Side-chain swaps in a minibinder against a MAGI1 PDZ domain

The target was a PDZ domain of rat membrane-associated guanylate kinase, WW and PDZ domain-containing protein 1 (MAGI1).

Target sequence: DIFLWRKETGFGFRILGGNEPGEPIYIGHIVPLGAADTDGRLRSGDELICVDGTPVIGKSHQLVVQLMQQAAKQGHVNLTVRR

Starting binder: SAEELEELLEEFRRRLARLYDRLIDSGEVSAEEIYEVFREAAERLARVSGEELARILFERMERAREREGESPDDYFYDLAGIILAAIKELRRRQ

Computed backbone of the complex, before any changes:
Amino acid sequence: DIFLWRKETGFGFRILGGNEPGEPIYIGHIVPLGAADTDGRLRSGDELICVDGTPVIGKSHQLVVQLMQQAAKQGHVNLTVRR
Amino acid sequence: SAEELEELLEEFRRRLARLYDRLIDSGEVSAEEIYEVFREAAERLARVSGEELARILFERMERAREREGESPDDYFYDLAGIILAAIKELRRRQ
């Protein structure tokens, strides 16, 4: 698990994928000086498999965006990725 | 000029926080509004940086603008990456 506190740019990474059935959801651009960059564990290309305990394998991009928006309102997130 | 860079960064962080809060709360933030916040930051950075870095910054922002049709949050992250990378580079040169 990767735990991040929210900063002024949210968690500081783009979510890509999940736009077609079966397409993996993965980490895109990591914002310099943002939360993910400062933490240092997350890398572009990591497949996102769980957000705050909710499995996202096989789920849509829209669902994951909604989960991340809720995490941003909470101020923190737990991510599970696989490389 | 290091003091000017840090003051700019602090003001920019406050503007980003307010913009981001609006984006995640309502989604009623237009791409133009997002661009204007970052354009103003870029103009201030240009006054602190040399012309070379300023030119690269504006060129990258125009390329990001040409990707119309993406969601506002995607656009926010693209522009944030451009601006914060520039600030990080300026800090390194200090």

All structures and effects on binding described here came from predicted complexes, and none was measured.

The first mutant carried D74Q, which replaced an acid with a neutral amide in the binder's fourth helix. The starting design served as the reference, the best design so far, but had no reliable pose from which to read contacts. With D74Q, the binder was predicted to grip the target more loosely than the reference. The mutant could not be placed reliably either, so the loss had no structural explanation.

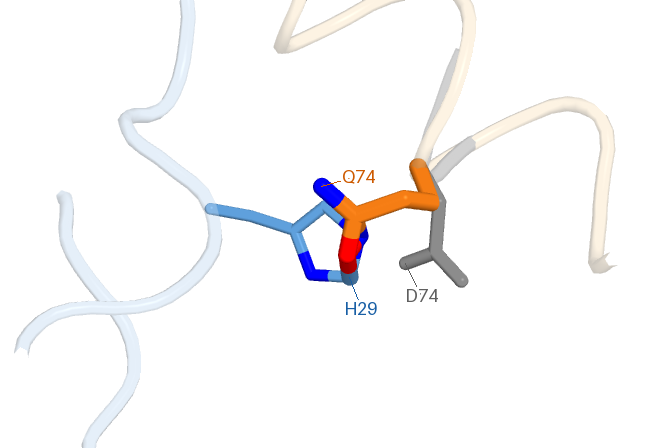
D74Q near target H29, with the old binder laid onto the new pose, the old side chain gray, the new one orange and the target blue. Here and below, any dashes link polar atoms that lie close in one sampled model; some don't hold up in repeat predictions, and the text doesn't count them.

G81V added a branched hydrophobic side chain to the same helix, at a glycine with no known partners. In predicted binding, the advantage went to the reference. The pose remained uncertain, and valine alone was evidently not enough to settle it.

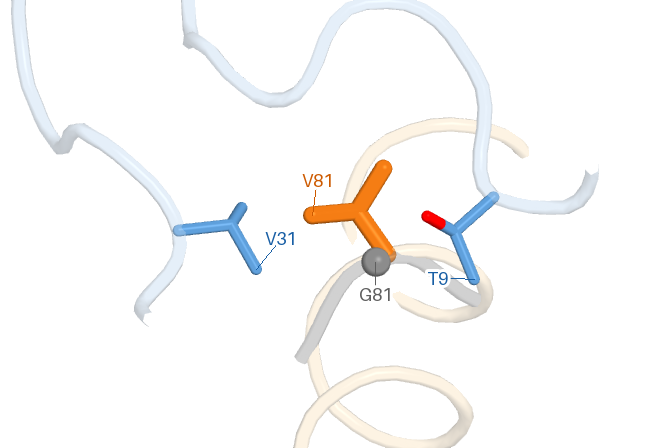
G81V near target T9 and V31, with the old binder laid onto the new pose.

E70D+D78Q+G81H shortened a loop acid, neutralized a fourth-helix acid and put an imidazole ring in place of the glycine, all at positions with unknown contacts. Predicted affinity was compromised. No dependable pose emerged to show which swap was responsible.

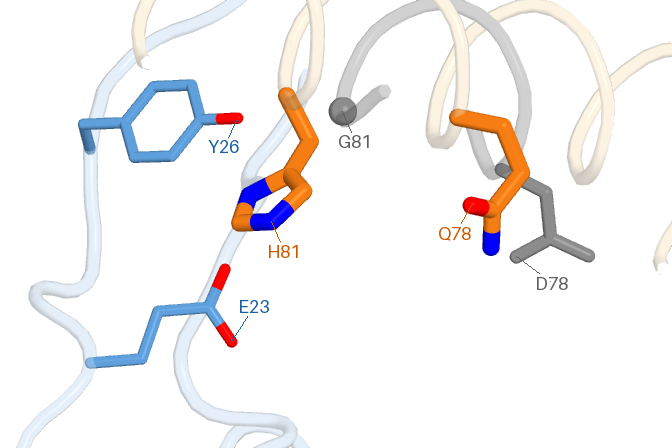
G81H and D78Q near target E23 and Y26, with the old binder laid onto the new pose.

D78S+A80Y+L84K removed an acid, added an aromatic ring and turned a leucine into a base, all on the still unplaced fourth helix. These swaps undermined the modelled interaction. There were again no trustworthy contacts to explain why, and the starting design remained the reference.

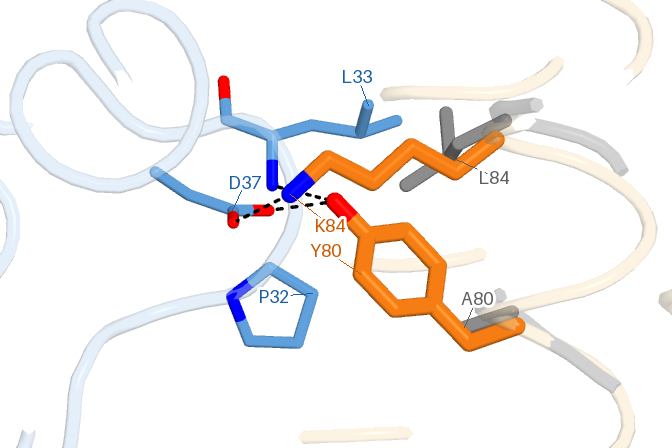
A80Y and L84K near target P32, L33 and D37, with the old binder laid onto the new pose.

D73F+G81V+R91Q combined the earlier valine with swaps at two charged fourth-helix residues whose partners were also unknown. The complex was predicted to bind more tightly, and this mutant became the reference. It had a well-defined pose, with binder F73 against Q69 on a target helix, V81 against target H29, V31 and P32, and Q91 just grazing target L33. The added hydrophobic surface plausibly helped seat the fourth helix. Since G81V alone had lost, at least one of its companions seemed necessary.

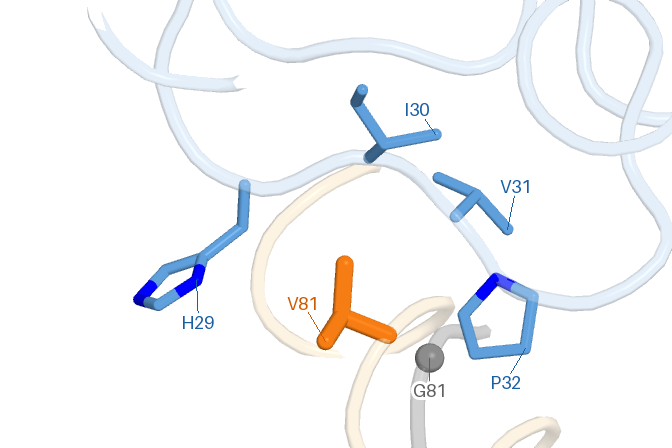
G81V with target H29, I30, V31 and P32.

Y20E changed a first-helix tyrosine that lay against the target's loop residues R6, T9 and G10 and its helical A72. Carrying Y20E, the design was expected to be a much weaker binder than the reference. It no longer had a reliable pose, suggesting that a flexible acid could not replace the broad ring spanning loop and helix.

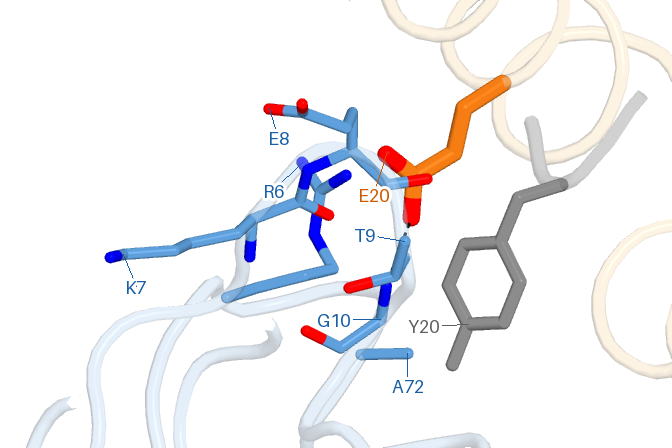
Y20E with target R6, T9, G10 and A72.

Y20Q+E36R+D74Q replaced that tyrosine along with two binder acids. E36, in the second helix, had no steady target contact, whereas D74 formed a salt bridge with target R14 and a hydrogen bond to target H61. With these swaps, the predicted grip was far looser than that of the reference. The pose became uncertain, probably because of the changes at positions 20 and 74, although their effects could not be separated.

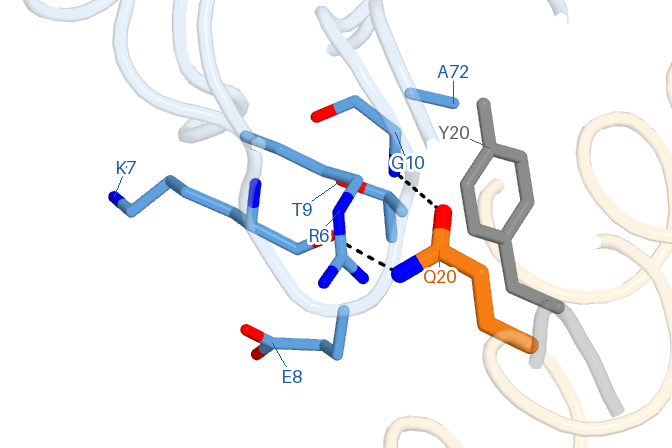
Y20Q with the target loop from R6 to G10, and target A72.

A17R+Y20Q+L84V altered the same tyrosine, an alanine resting on target E8 and a leucine resting on target P32. The computed comparison favored the reference by a wide margin. The mutant could not be placed with confidence. Any attraction between the new arginine and E8 apparently failed to offset the cost of a lost ring, a shorter side chain at 84 or crowding at 17.

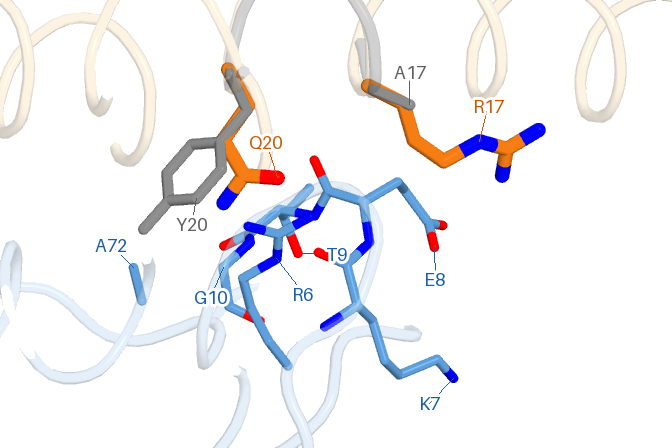
Y20Q and A17R near target R6, E8, T9 and A72, with the mutant laid onto the earlier design's pose.

Y20R+D78H+A85R again replaced the tyrosine, together with binder D78, which formed a salt bridge with target R14, and A85, which only brushed target P32. Predicted affinity was severely compromised. No clear pose remained. Charge may have contributed, since the swaps put a base near target R6 and took an acid away from R14.

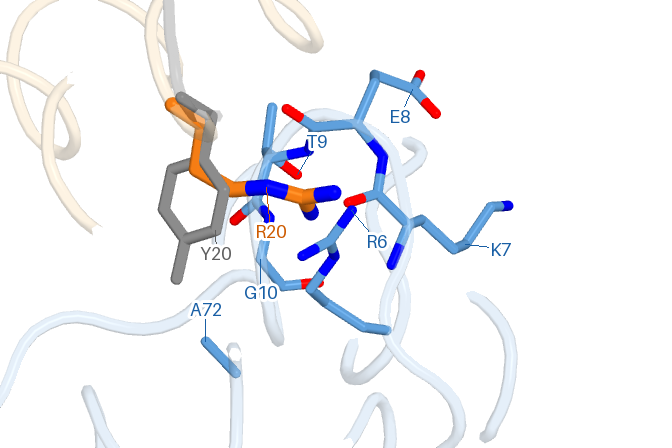
Y20R near target R6, T9, G10 and A72, with the mutant laid onto the earlier design's pose.

D74K+A80E+V81M reworked the middle of the fourth helix. D74 had engaged target R14 and H61, A80 had lightly touched target V31, and V81 had covered target H29, V31 and P32. Due to these swaps, the modelled interaction was undermined, and the reference stood. The new contacts were uncertain, but lysine beside an arginine and glutamate beside a valine were both plausible mismatches.

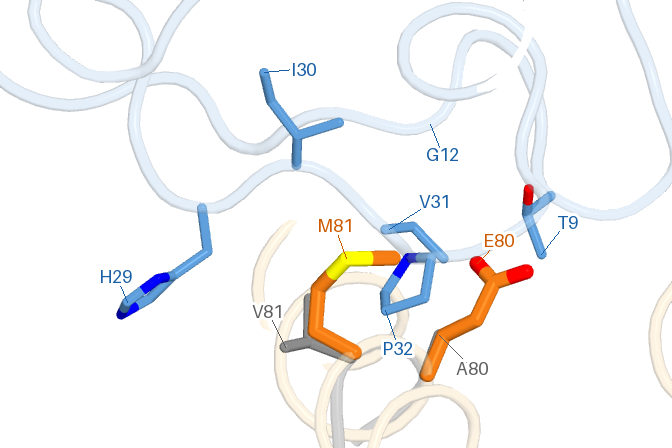
V81M and A80E near target T9, H29, V31 and P32, with the mutant laid onto the earlier design's pose.

D74Q was then made alone, in a reference where the aspartate was paired with target R14 and hydrogen-bonded to H61. The resulting complex was predicted to bind far less tightly. The defined pose was lost, which suggested that this design depended heavily on a short, charged side chain at position 74.

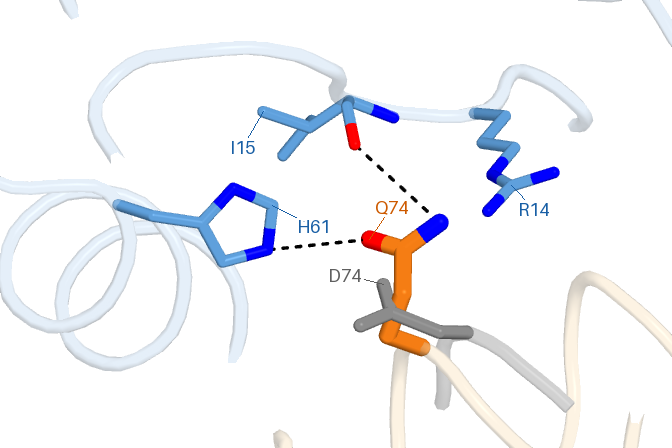
D74Q with target R14, I15 and H61.

L84F put an aromatic ring in place of the fourth-helix leucine that touched target P32. Carrying it, the design was expected to be a stronger binder, and it became the reference. F84 reached target T9, V31 and L33 as well as P32. Binder K88 also settled against P32, while Y20 lost contact with target T9 and Y77 with target V31. The larger ring probably filled the space between the two target loops better than leucine had.

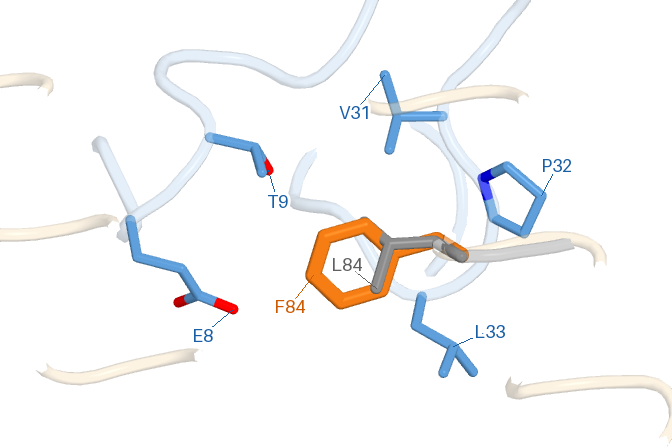
L84F with target T9, V31, P32 and L33.

A17S+D74I+A80G changed an alanine that grazed target E8, the aspartate that held target R14 and H61, and an alanine now seated on target V31. The mutant was predicted to hold the target much more loosely than the reference did. Its placement was unreliable. Isoleucine could supply neither a salt bridge nor a side-chain hydrogen bond, and glycine may have added to the loss by removing a methyl group and loosening the helix.

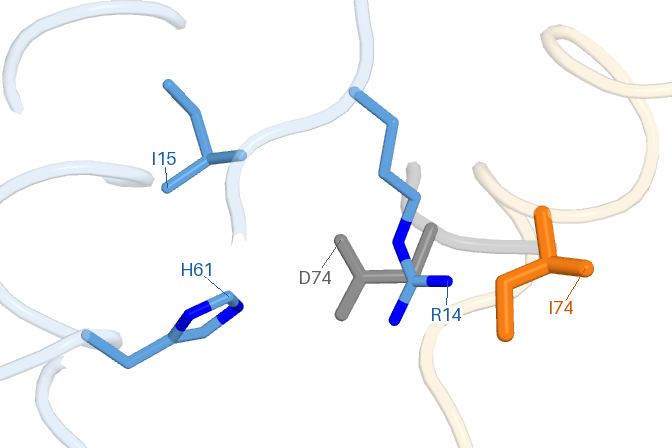
D74I near target R14, I15 and H61, with the mutant laid onto the earlier design's pose.

R13E+F73D+F84W reversed the charge of a first-helix arginine paired with target E8. It also replaced the ring lying on target Q69 and enlarged the ring among target T9, V31, P32 and L33. In predicted binding, the reference had a large advantage. Binder E13 lost the salt bridge and only skimmed T9, D73 touched target V65 and hydrogen-bonded to Q69, and W84 kept its predecessor's partners except T9.

Nearby contacts shifted too. Binder L16 left target E8, and F76 and Y77 lost their hold on T9, while A17 and Y20 moved against E8 and T9 respectively. A poorer fit to this target loop was a likely cause, though no single swap could be blamed.

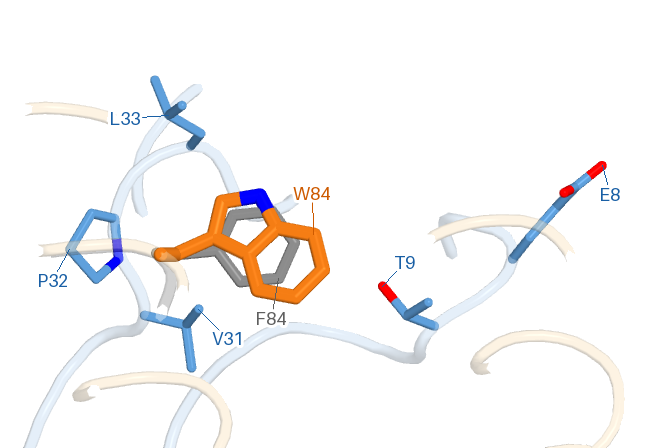
F84W with target T9, V31, P32 and L33.

R13G+F76L+K88G trimmed three binder side chains. R13 had paired with target E8, F76 had leaned on target T9, and K88 had lain on target P32 while forming a salt bridge with D37. Computed affinity was badly compromised, and the reference was kept. The mutant had no dependable pose. Lost charge pairs, a smaller side chain at 76 and glycines within helices could all have contributed.

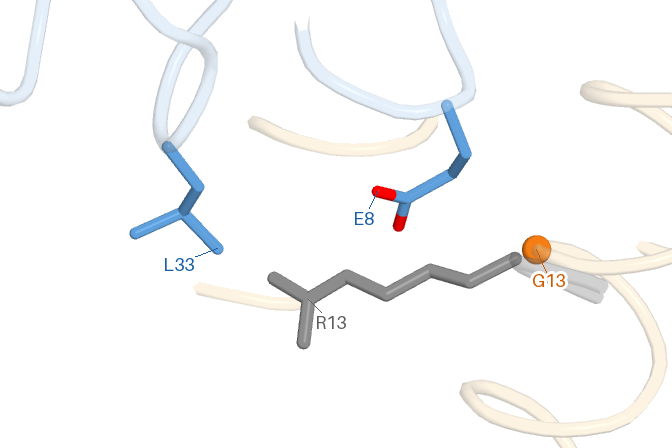
R13G with target E8 and L33.

M61L+Y77I+K88R changed that same lysine, a third-helix methionine with no steady target contact, and a fourth-helix tyrosine. Y77 had lain along target G12, F13 and R14 and hydrogen-bonded to the backbone of T9. These swaps greatly reinforced the predicted interaction, and the mutant became the reference.

Binder I77 touched only R14, R88 kept the lysine's contacts with P32 and D37, and L61 still had no steady partner on the target. These contacts did not explain the gain. Isoleucine may have fitted more easily against the target strand, or leucine may have improved the binder's own packing, but neither was tested alone.

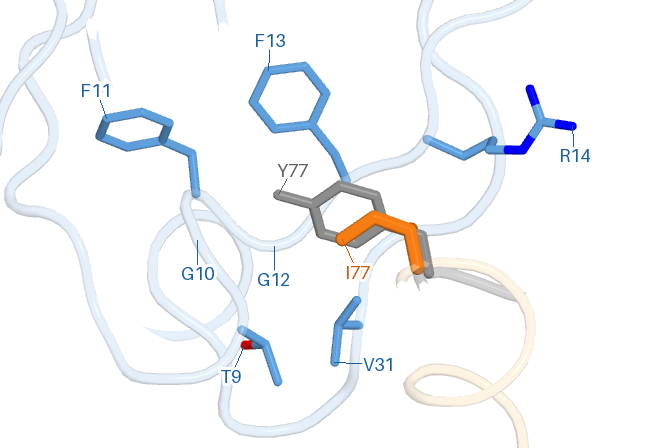
Y77I with target T9, G12, F13 and R14.

D74Q was tried in this new background, where the aspartate still engaged target R14 and H61. The complex was predicted to bind less tightly than the reference. This time the pose held: Q74 lay against R14 and hydrogen-bonded to the backbone of target I15, and binder I77 reached target F13. Those gains apparently did not repay the loss of the salt bridge and the bond to H61.

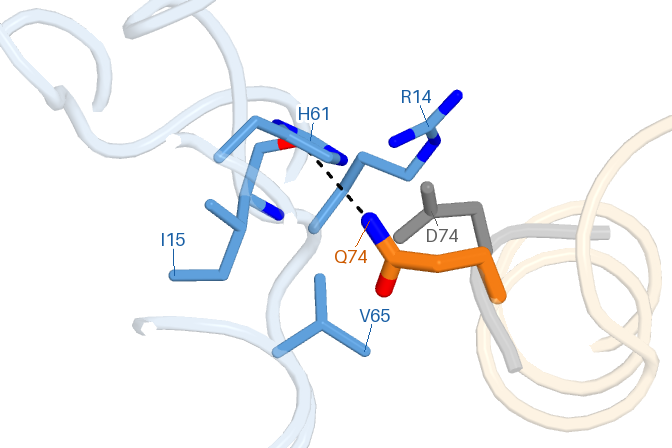
D74Q with target R14, I15, H61 and V65.

Y20E was also repeated, with the tyrosine now resting on target R6, G10 and A72. Carrying it, the design was expected to be a far weaker binder than the reference. E20 formed a salt bridge with R6 and a hydrogen bond to the backbone of G10, and binder I24 gained contact with R6, but position 20 no longer reached A72. The ring's packing was probably worth more than the new polar bonds, which had to compete with water.

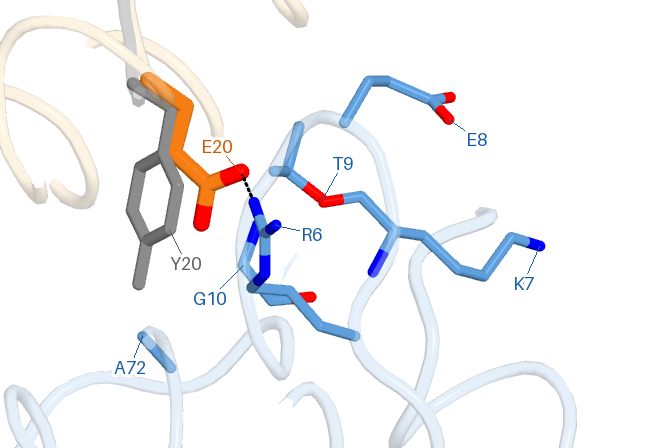
Y20E with target R6, G10 and A72.

The best design overall was D73F+G81V+R91Q+L84F+M61L+Y77I+K88R, which had a confidently modelled interface and was predicted to bind far better than the start.

Final binder: SAEELEELLEEFRRRLARLYDRLIDSGEVSAEEIYEVFREAAERLARVSGEELARILFERLERAREREGESPFDYFIDLAVIIFAAIRELQRRQ

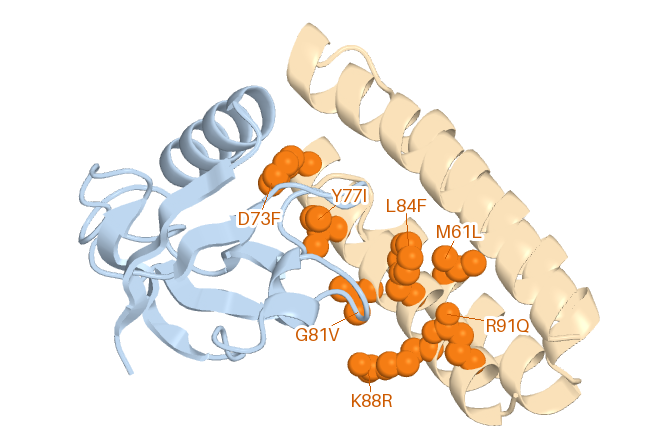
The whole final complex, with the target pale blue, the binder pale orange and the side chains that differ from the start shown as orange spheres.

The predictions favored a fourth helix that offered this target both hydrophobic surface and well-placed acids. Binder F73 lay on target V65, M68 and Q69, while A80, V81 and F84 covered the patch formed by target H29, V31, P32 and L33. Binder F76 met target T9, and I77 met target R14, whose charge was matched by binder E70, D74 and D78. Binder R88 paired with target D37. Single swaps supported phenylalanine over leucine at 84 and aspartate over glutamine at 74, whereas F73, I77, V81 and R88 won only in combinations.

On the first helix, the predictions favored tyrosine at 20, against target R6, G10 and A72. Around it, binder R13 and D21 formed salt bridges with target E8 and R6 respectively, and L16 and I24 added packing. The clearest things to avoid were replacing Y20 with a charged or amide side chain and removing the acid at 74, since every mutant that did either lost predicted binding. Reversing or removing the charge at 13 and putting glycine at helical contact positions were also disfavored, though only ever alongside other swaps.